# Fitting a nanobody to a cold-shock domain

How does a binder cover exposed aromatic rings when charges of both signs surround them? The rings offer nonpolar surface, but a charged group that loses its water needs a partner in return. This is the problem posed by the target, a cold-shock domain (CSD) protein from Hyphomicrobiales.

Target sequence: MTVTGTVAWLDLTKQFGFVALSNGYGDAFLHMSVLKEAGYVWLPRGTKVRVRIEQERGKQRVAEVLEIDTSTARPGENEPIQRKPKT

Starting nanobody (VHH): EVQLQASGGGLVQAGGSLRLSCAASRSIFDLPFLGWYRQAPGKQRELVASILEDDIITYPDSVKGRFAISRDNAENTVYLQMNSLKPEDTAVYYCNTVNPRGREFWGQGTQVTVSS

Predicted starting complex, target first:
């Protein structure tokens, strides 16, 4: 299921956080490895995203980050941190 | 609300083993994060093992291959098996969880002392 949401929080030490989903679907678990596959190592709270979620026994997790709206990043602060490309 | 009670610490010789236990006051099945931290005197608290909601287990390099985290959902208990202990593993060990809103819950610490 593909849905939009907003990054609620991320903890870099624990390597996970949650995305608050639109349309009343609640929160979805986001592991940092899934974010890294989309090319980012961190997103600020409030970043708008489009995600594919998987549900299992009433639990929701982000399986893929499809789009990231970087327009919500403030210049010089709270910017997404992209992974460096491999050479 | 989650209350956590850590136990199992003690004095052990280098090369020895200990198993720490962390009993939870509620079901741990639905918790998104179960982790063990340690803090040595004068150092920052550090994560040494974690289990995430989708059973992803993570260790820092300093303990990888020696420590193993596990859980028993029927007993609402998280374990940390520590093998090949070294004097630098001496610390107070804490168990920790966090809810989906980001609020953290910590157990009481248990002292682990590894003698040379």

Both chains are numbered sequentially, without an antibody numbering scheme. However believable they look, all the structures and binding effects here are computed, and none is measured.

The target's strands present the rings of W9, F16, F18, F29 and H31, along with acidic D11, D27 and E56 and basic K59 and R61. Its loops add K14 and R57. The binder approaches mainly through its loops CDR1, CDR2 and CDR3. Each step makes substitutions in the working design, the best binder so far, and is compared with it.

## The loops over the aromatic face

Step 1. What does L52I+T58N+E104D do, with two substitutions in CDR2 and one in CDR3?

Prediction: Binding is expected to stay about the same, and the starting design is kept. There, binder L52 lies against target F16, F29 and H31, T58 has no lasting partner, and E104 forms a salt bridge with target K14 while sitting near acidic D11. The variant cannot be placed reliably on the target, so the fate of these contacts is unknown.

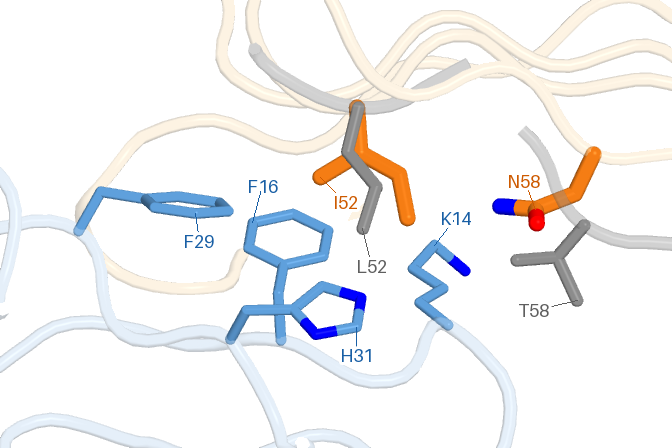
L52I and T58N are shown near target K14, F16, F29 and H31, with old side chains gray, new ones orange and target residues blue. Only one of the repeated predictions is pictured each time, with dashes for its possible hydrogen bonds; some don't hold up in repeat predictions, and the text doesn't count them.

Step 2. How does F29Y+P100R, in the binder's CDR1 and CDR3, fare?

Prediction: The pair is predicted to boost binding greatly and enters the working design. Binder R100 keeps proline's backbone hydrogen bond to target W9 and its contact with F18, and adds a salt bridge to D27. Arginine suits such a spot, since its long stem can lie on a ring while its tip reaches an acid.

Binder Y29 keeps the backbone hydrogen bond to target K59 and rests against that lysine, where phenylalanine leaned on R57. Binder N96 loses its hydrogen bond to target K14. The new salt bridge is an attractive explanation, but either substitution could contribute.

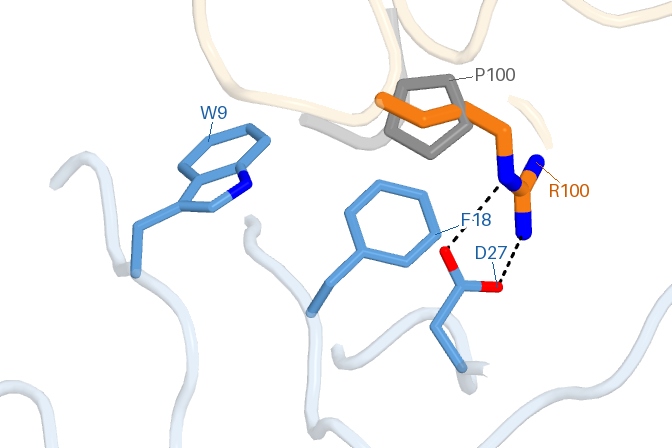
P100R is shown with target W9, F18 and D27.

## Around target K59

Step 3. What follows from E53V+R101E, in CDR2 and CDR3?

Prediction: This variant is predicted to bind far worse and is set aside. Binder V53 touches target F29 and K59, as glutamate does, and position 101 only grazes target W9 either way. The contacts do not explain the loss. Charge might, as an acid disappears beside target K59 and another appears on the loop facing target D11 and D27.

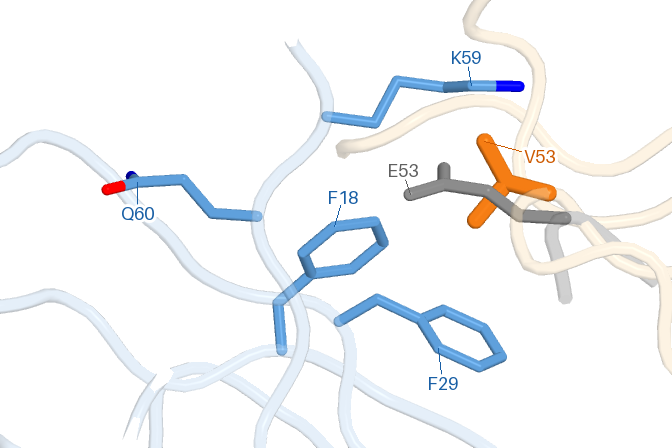
E53V is shown with target F18, F29, K59 and Q60.

Step 4. Does D30V+P32I, both in CDR1, help or hurt?

Prediction: It is expected to hurt badly, so the working design stands. Binder P32 sits against target F16, F18 and F29; isoleucine trades F29 for W9. Binder V30 gives up aspartate's faint contact with target K59.

Elsewhere, binder Y29 loses its hold on target K59 and E53 leaves target F29, despite a new salt bridge from E53 to K59 and the return of N96's bond to target K14. Proline may hold CDR1 in a useful shape, though its role is not isolated.

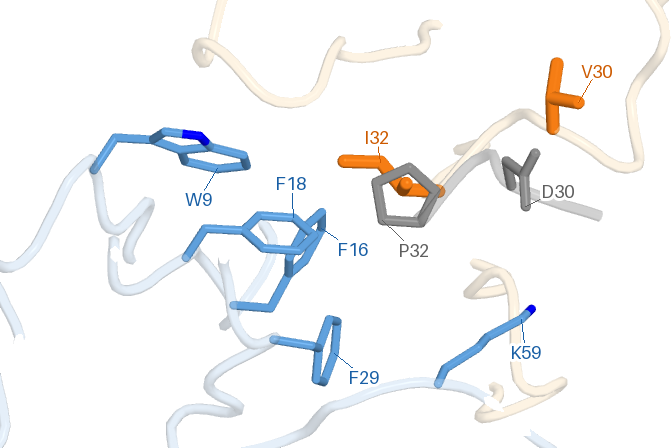
P32I and D30V are shown with target W9, F16, F18, F29 and K59.

Step 5. And E53I+I56L, both in CDR2?

Prediction: These substitutions are predicted to diminish binding and are dropped. Binder L56 meets target H31 just as isoleucine does. I53 stays against target F29 and K59 and gains a backbone hydrogen bond to K59, while binder Y29 loses its own. The binder's framework R71 now lies near that lysine, so a like charge arrives as an opposite one leaves, which may be costly.

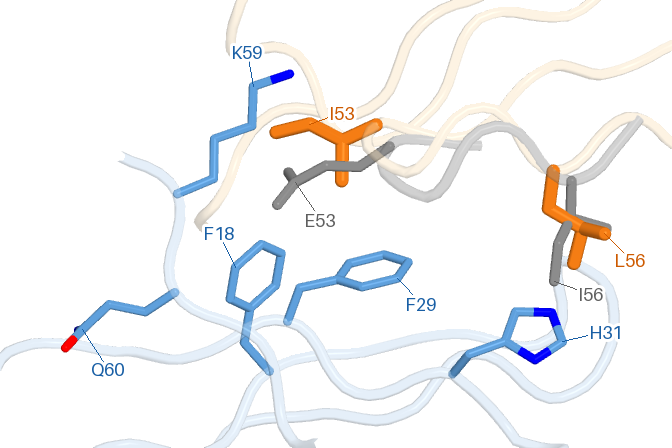
E53I and I56L are shown with target F18, F29, H31, K59 and Q60.

## CDR3 and the target's W9 strand

Step 6. What happens with P32L+I56V+R100G, one substitution in each CDR?

Prediction: Much weaker binding is expected, and nothing carries forward. The variant has no trustworthy modelled position, so only the old contacts can guide us. Binder P32 covers target phenylalanines, I56 meets target H31, and R100 spans target F18 and D27. Glycine cannot supply that salt bridge, but any of the substitutions could be responsible.

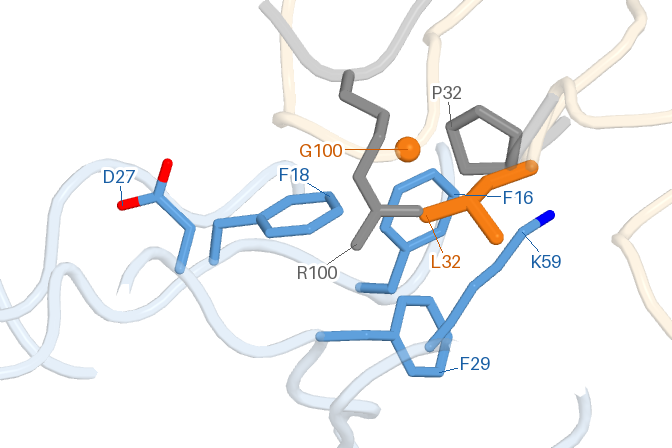
P32L and R100G are shown with target F16, F18, D27, F29 and K59.

Step 7. What about P32L in CDR1 with two CDR3 prolines, P32L+R101P+G102P?

Prediction: The combination is predicted to bind worse and is not kept. Binder L32 retains target F16 and F18 but misses F29. P101 brushes target F18 instead of W9, and P102 lies against both, where glycine hardly reaches W9. Binder Y37 and L47 pick up target T13, and N96 bonds to target K14.

However, binder R100 loses its backbone hydrogen bond to target W9. The prolines may bend CDR3 away from that bond, and the added contacts evidently do not rescue the variant.

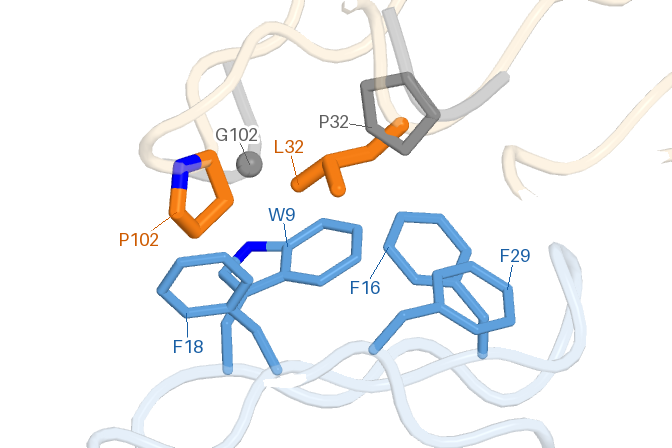
P32L and G102P are shown with target W9, F16, F18 and F29.

Step 8. How do two aromatics in CDR3, R100W+E104Y, perform?

Prediction: They are expected to hurt severely and are left behind. No dependable arrangement of the complex emerges. In the working design, binder R100 pairs with target D27 and E104 with target K14. Neutral rings can form neither salt bridge, a plausible cost even on an aromatic face.

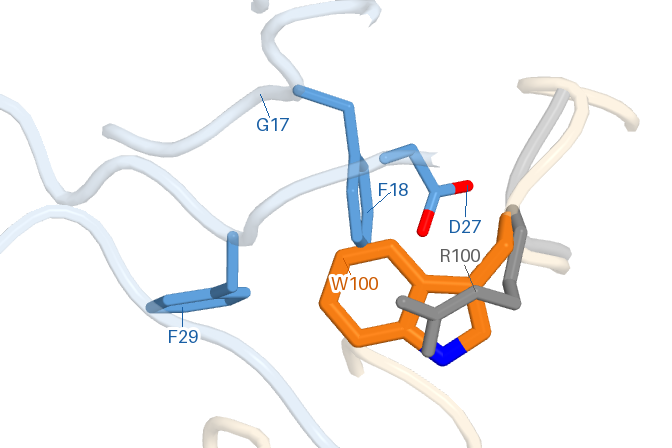
R100W is shown with target G17, F18, D27 and F29, with the variant overlaid on the working design's pose.

Step 9. What does G102R alone do in CDR3?

Prediction: It is predicted to boost binding and joins the working design. Where glycine only skims target W9, arginine lies along W9 and D11, hydrogen-bonds to the backbone of L10 and forms a salt bridge with D11. Binder E104 also ceases to sit close to that acid. The gain belongs to this substitution, probably because one side chain serves both a ring and a neighbouring negative charge.

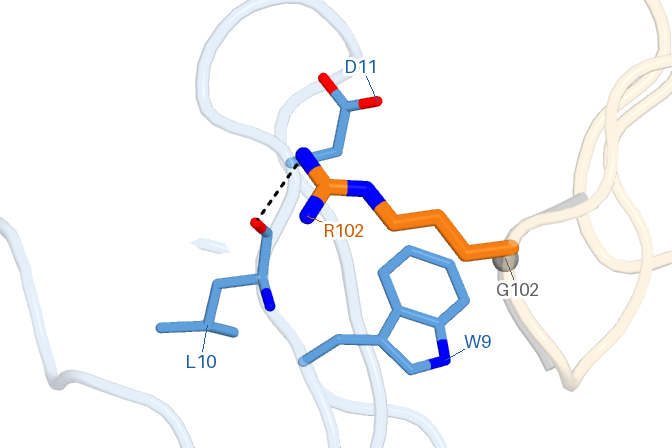
G102R is shown with target W9, L10 and D11.

## Around target F16 and F29

Step 10. What is the effect of F33W in CDR1?

Prediction: Binding is predicted to diminish, so F33 stays. Either ring at binder position 33 rests against target K14 and F16. The larger one finds no new partner, and the contacts leave the loss unexplained.

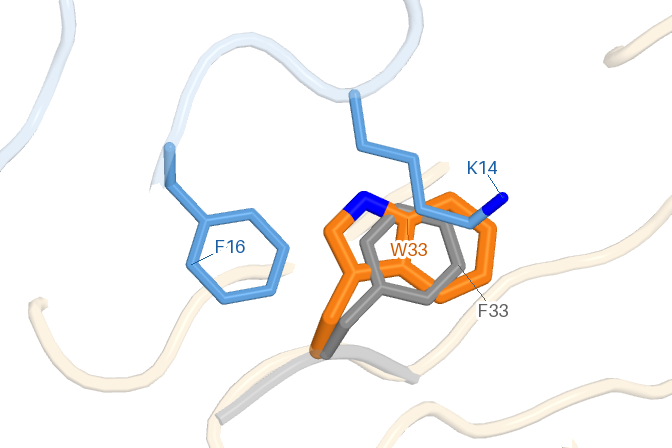
F33W is shown with target K14 and F16.

Step 11. How does E53F in CDR2 compare?

Prediction: It is expected to hurt, and E53 remains. Binder F53 keeps contact with target F29 and K59 and adds a backbone hydrogen bond to K59, but binder R71 again ends up near that positive charge. This step isolates position 53. Together with the valine and isoleucine variants, it suggests that an acid suits this basic edge better than a hydrophobic side chain.

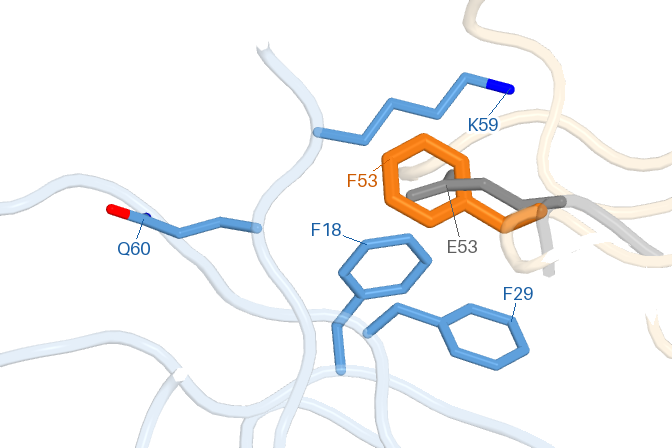
E53F is shown with target F18, F29, K59 and Q60.

Step 12. What comes of F33N+L52G+R101N, spread across the CDRs?

Prediction: The design is predicted to bind much worse and is discarded. Binder N33 keeps target F16 but loses K14. G52 scarcely reaches target F29, whereas leucine covers both F16 and F29. Position 101 remains marginal beside target W9.

Binder E104 also loses its salt bridge to target K14, although N96 bonds to that lysine and R100 draws against target D27. Reduced cover over the target's rings is a likely contributor.

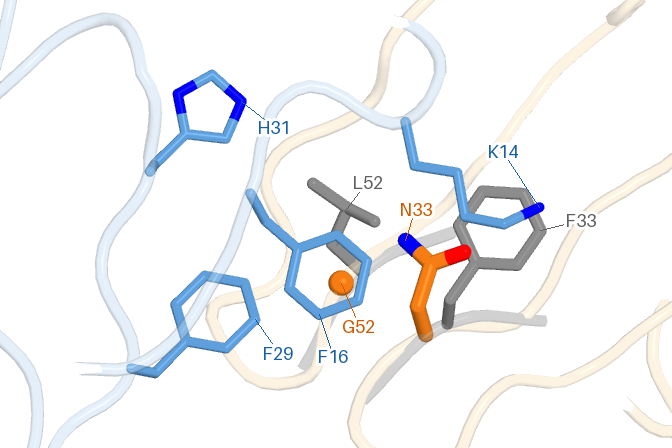
F33N and L52G are shown with target K14, F16, F29 and H31.

Step 13. What does V98F do in CDR3?

Prediction: This single substitution is predicted to diminish binding sharply, so V98 stays. Valine touches target K14 and F16, and phenylalanine touches W9 as well. The contacts alone do not account for the drop; perhaps the ring is too bulky for the space.

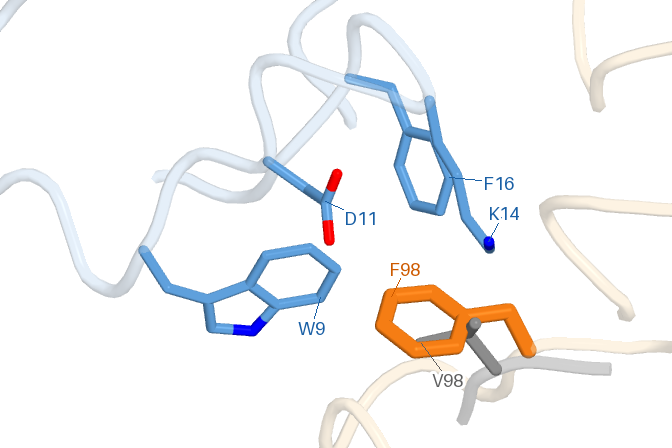
V98F is shown with target W9, D11, K14 and F16.

Step 14. And F33S+R101Y, in CDR1 and CDR3?

Prediction: Poorer binding is expected, and the working design is unchanged. Like asparagine, serine at binder position 33 retains target F16 and loses K14. Y101 remains at the fringe of target W9. A ring at 33 may be needed to reach the lysine's stem, although both small replacements come with other substitutions.

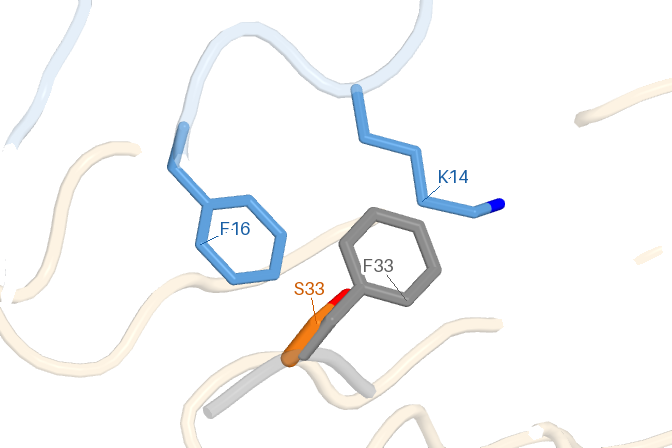
F33S is shown with target K14 and F16.

## CDR2 and its neighbours

Step 15. How does D30N+F33W+L52I, in CDR1 and CDR2, turn out?

Prediction: The trio is expected to help and becomes the working design. Its own contacts hardly change: binder N30 grazes target K59, W33 meets target K14 and F16, and I52 covers target F16 and F29.

The differences lie nearby. Binder E53 trades contact with target K59 for a salt bridge to R61, and D54 pairs with K59. Binder P32 and D54 leave target F29, and D55 comes near the like-charged target E56. A resettling of CDR2 may explain the gain. Since F33W alone is predicted to hurt and L52I appears in an earlier neutral combination, the credit stays with the set.

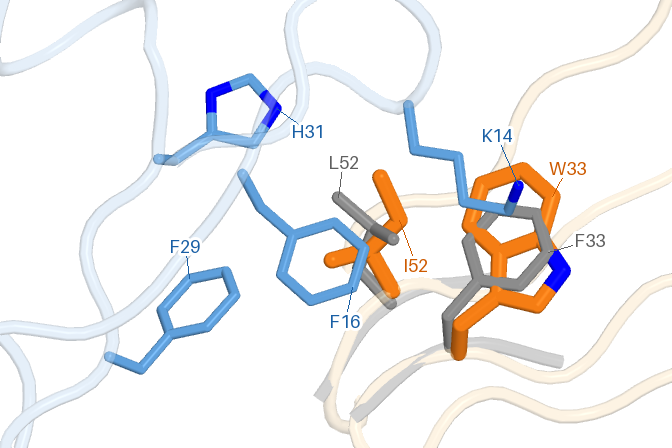
L52I and F33W are shown with target K14, F16, F29 and H31.

Step 16. What does D55G+R100S, in CDR2 and CDR3, do?

Prediction: It is predicted to bind far worse and is not adopted. Binder G55 sheds aspartate's closeness to target E56 but also its salt bridge with R61, and binder E53 loses R61 too. S100 keeps the backbone bond to target W9 and the contact with F18, yet lacks the salt bridge to D27. Lost charge pairs probably matter, though the two sites cannot be separated.

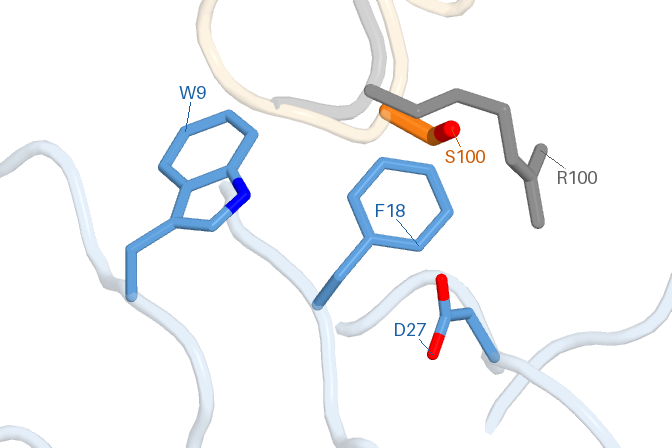
R100S is shown with target W9, F18 and D27.

## What this target wants

The best design overall comes from step 15 and carries F29Y+D30N+F33W+L52I+P100R+G102R. It is predicted to bind far better than the start, with moderate confidence in the modelled interface.

Final sequence: EVQLQASGGGLVQAGGSLRLSCAASRSIYNLPWLGWYRQAPGKQRELVASIIEDDIITYPDSVKGRFAISRDNAENTVYLQMNSLKPEDTAVYYCNTVNRRRREFWGQGTQVTVSS

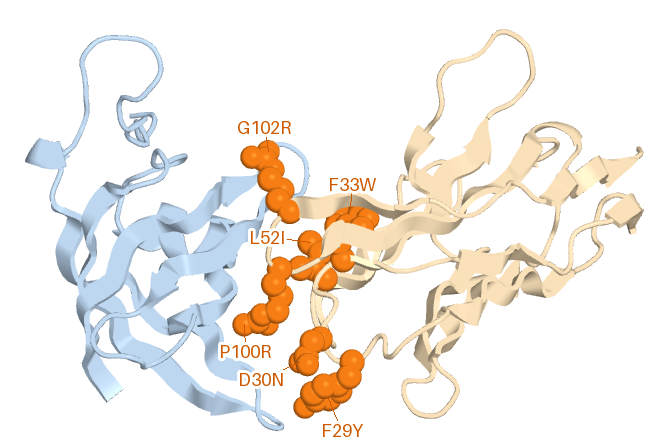
The whole final complex is shown with the target pale blue, the binder pale orange and the side chains that differ from the start as orange spheres.

The predictions favor a fitted nonpolar centre. Binder P32, an aromatic at 33, leucine or isoleucine at 52, and I56 cover target F16, F18, F29 and H31, with compact V98 beside target K14. At one edge, binder Y29 hydrogen-bonds to target K59 and the backbone of R57.

Around that centre, they favor matched charges. Binder arginines at 100 and 102 lie on target F18 and W9 and reach D27 and D11, with the clearest evidence for R102. Binder acids at 53, 54 and 55 face target K59 and R61, and E104 pairs with target K14.

They disfavor a hydrophobic residue at binder position 53 and phenylalanine at 98. Combinations that replace P32 or R100, or strip down the side chains at 33 and 52, are also predicted to bind worse. As F33W shows, a substitution needs to be judged together with its neighbours.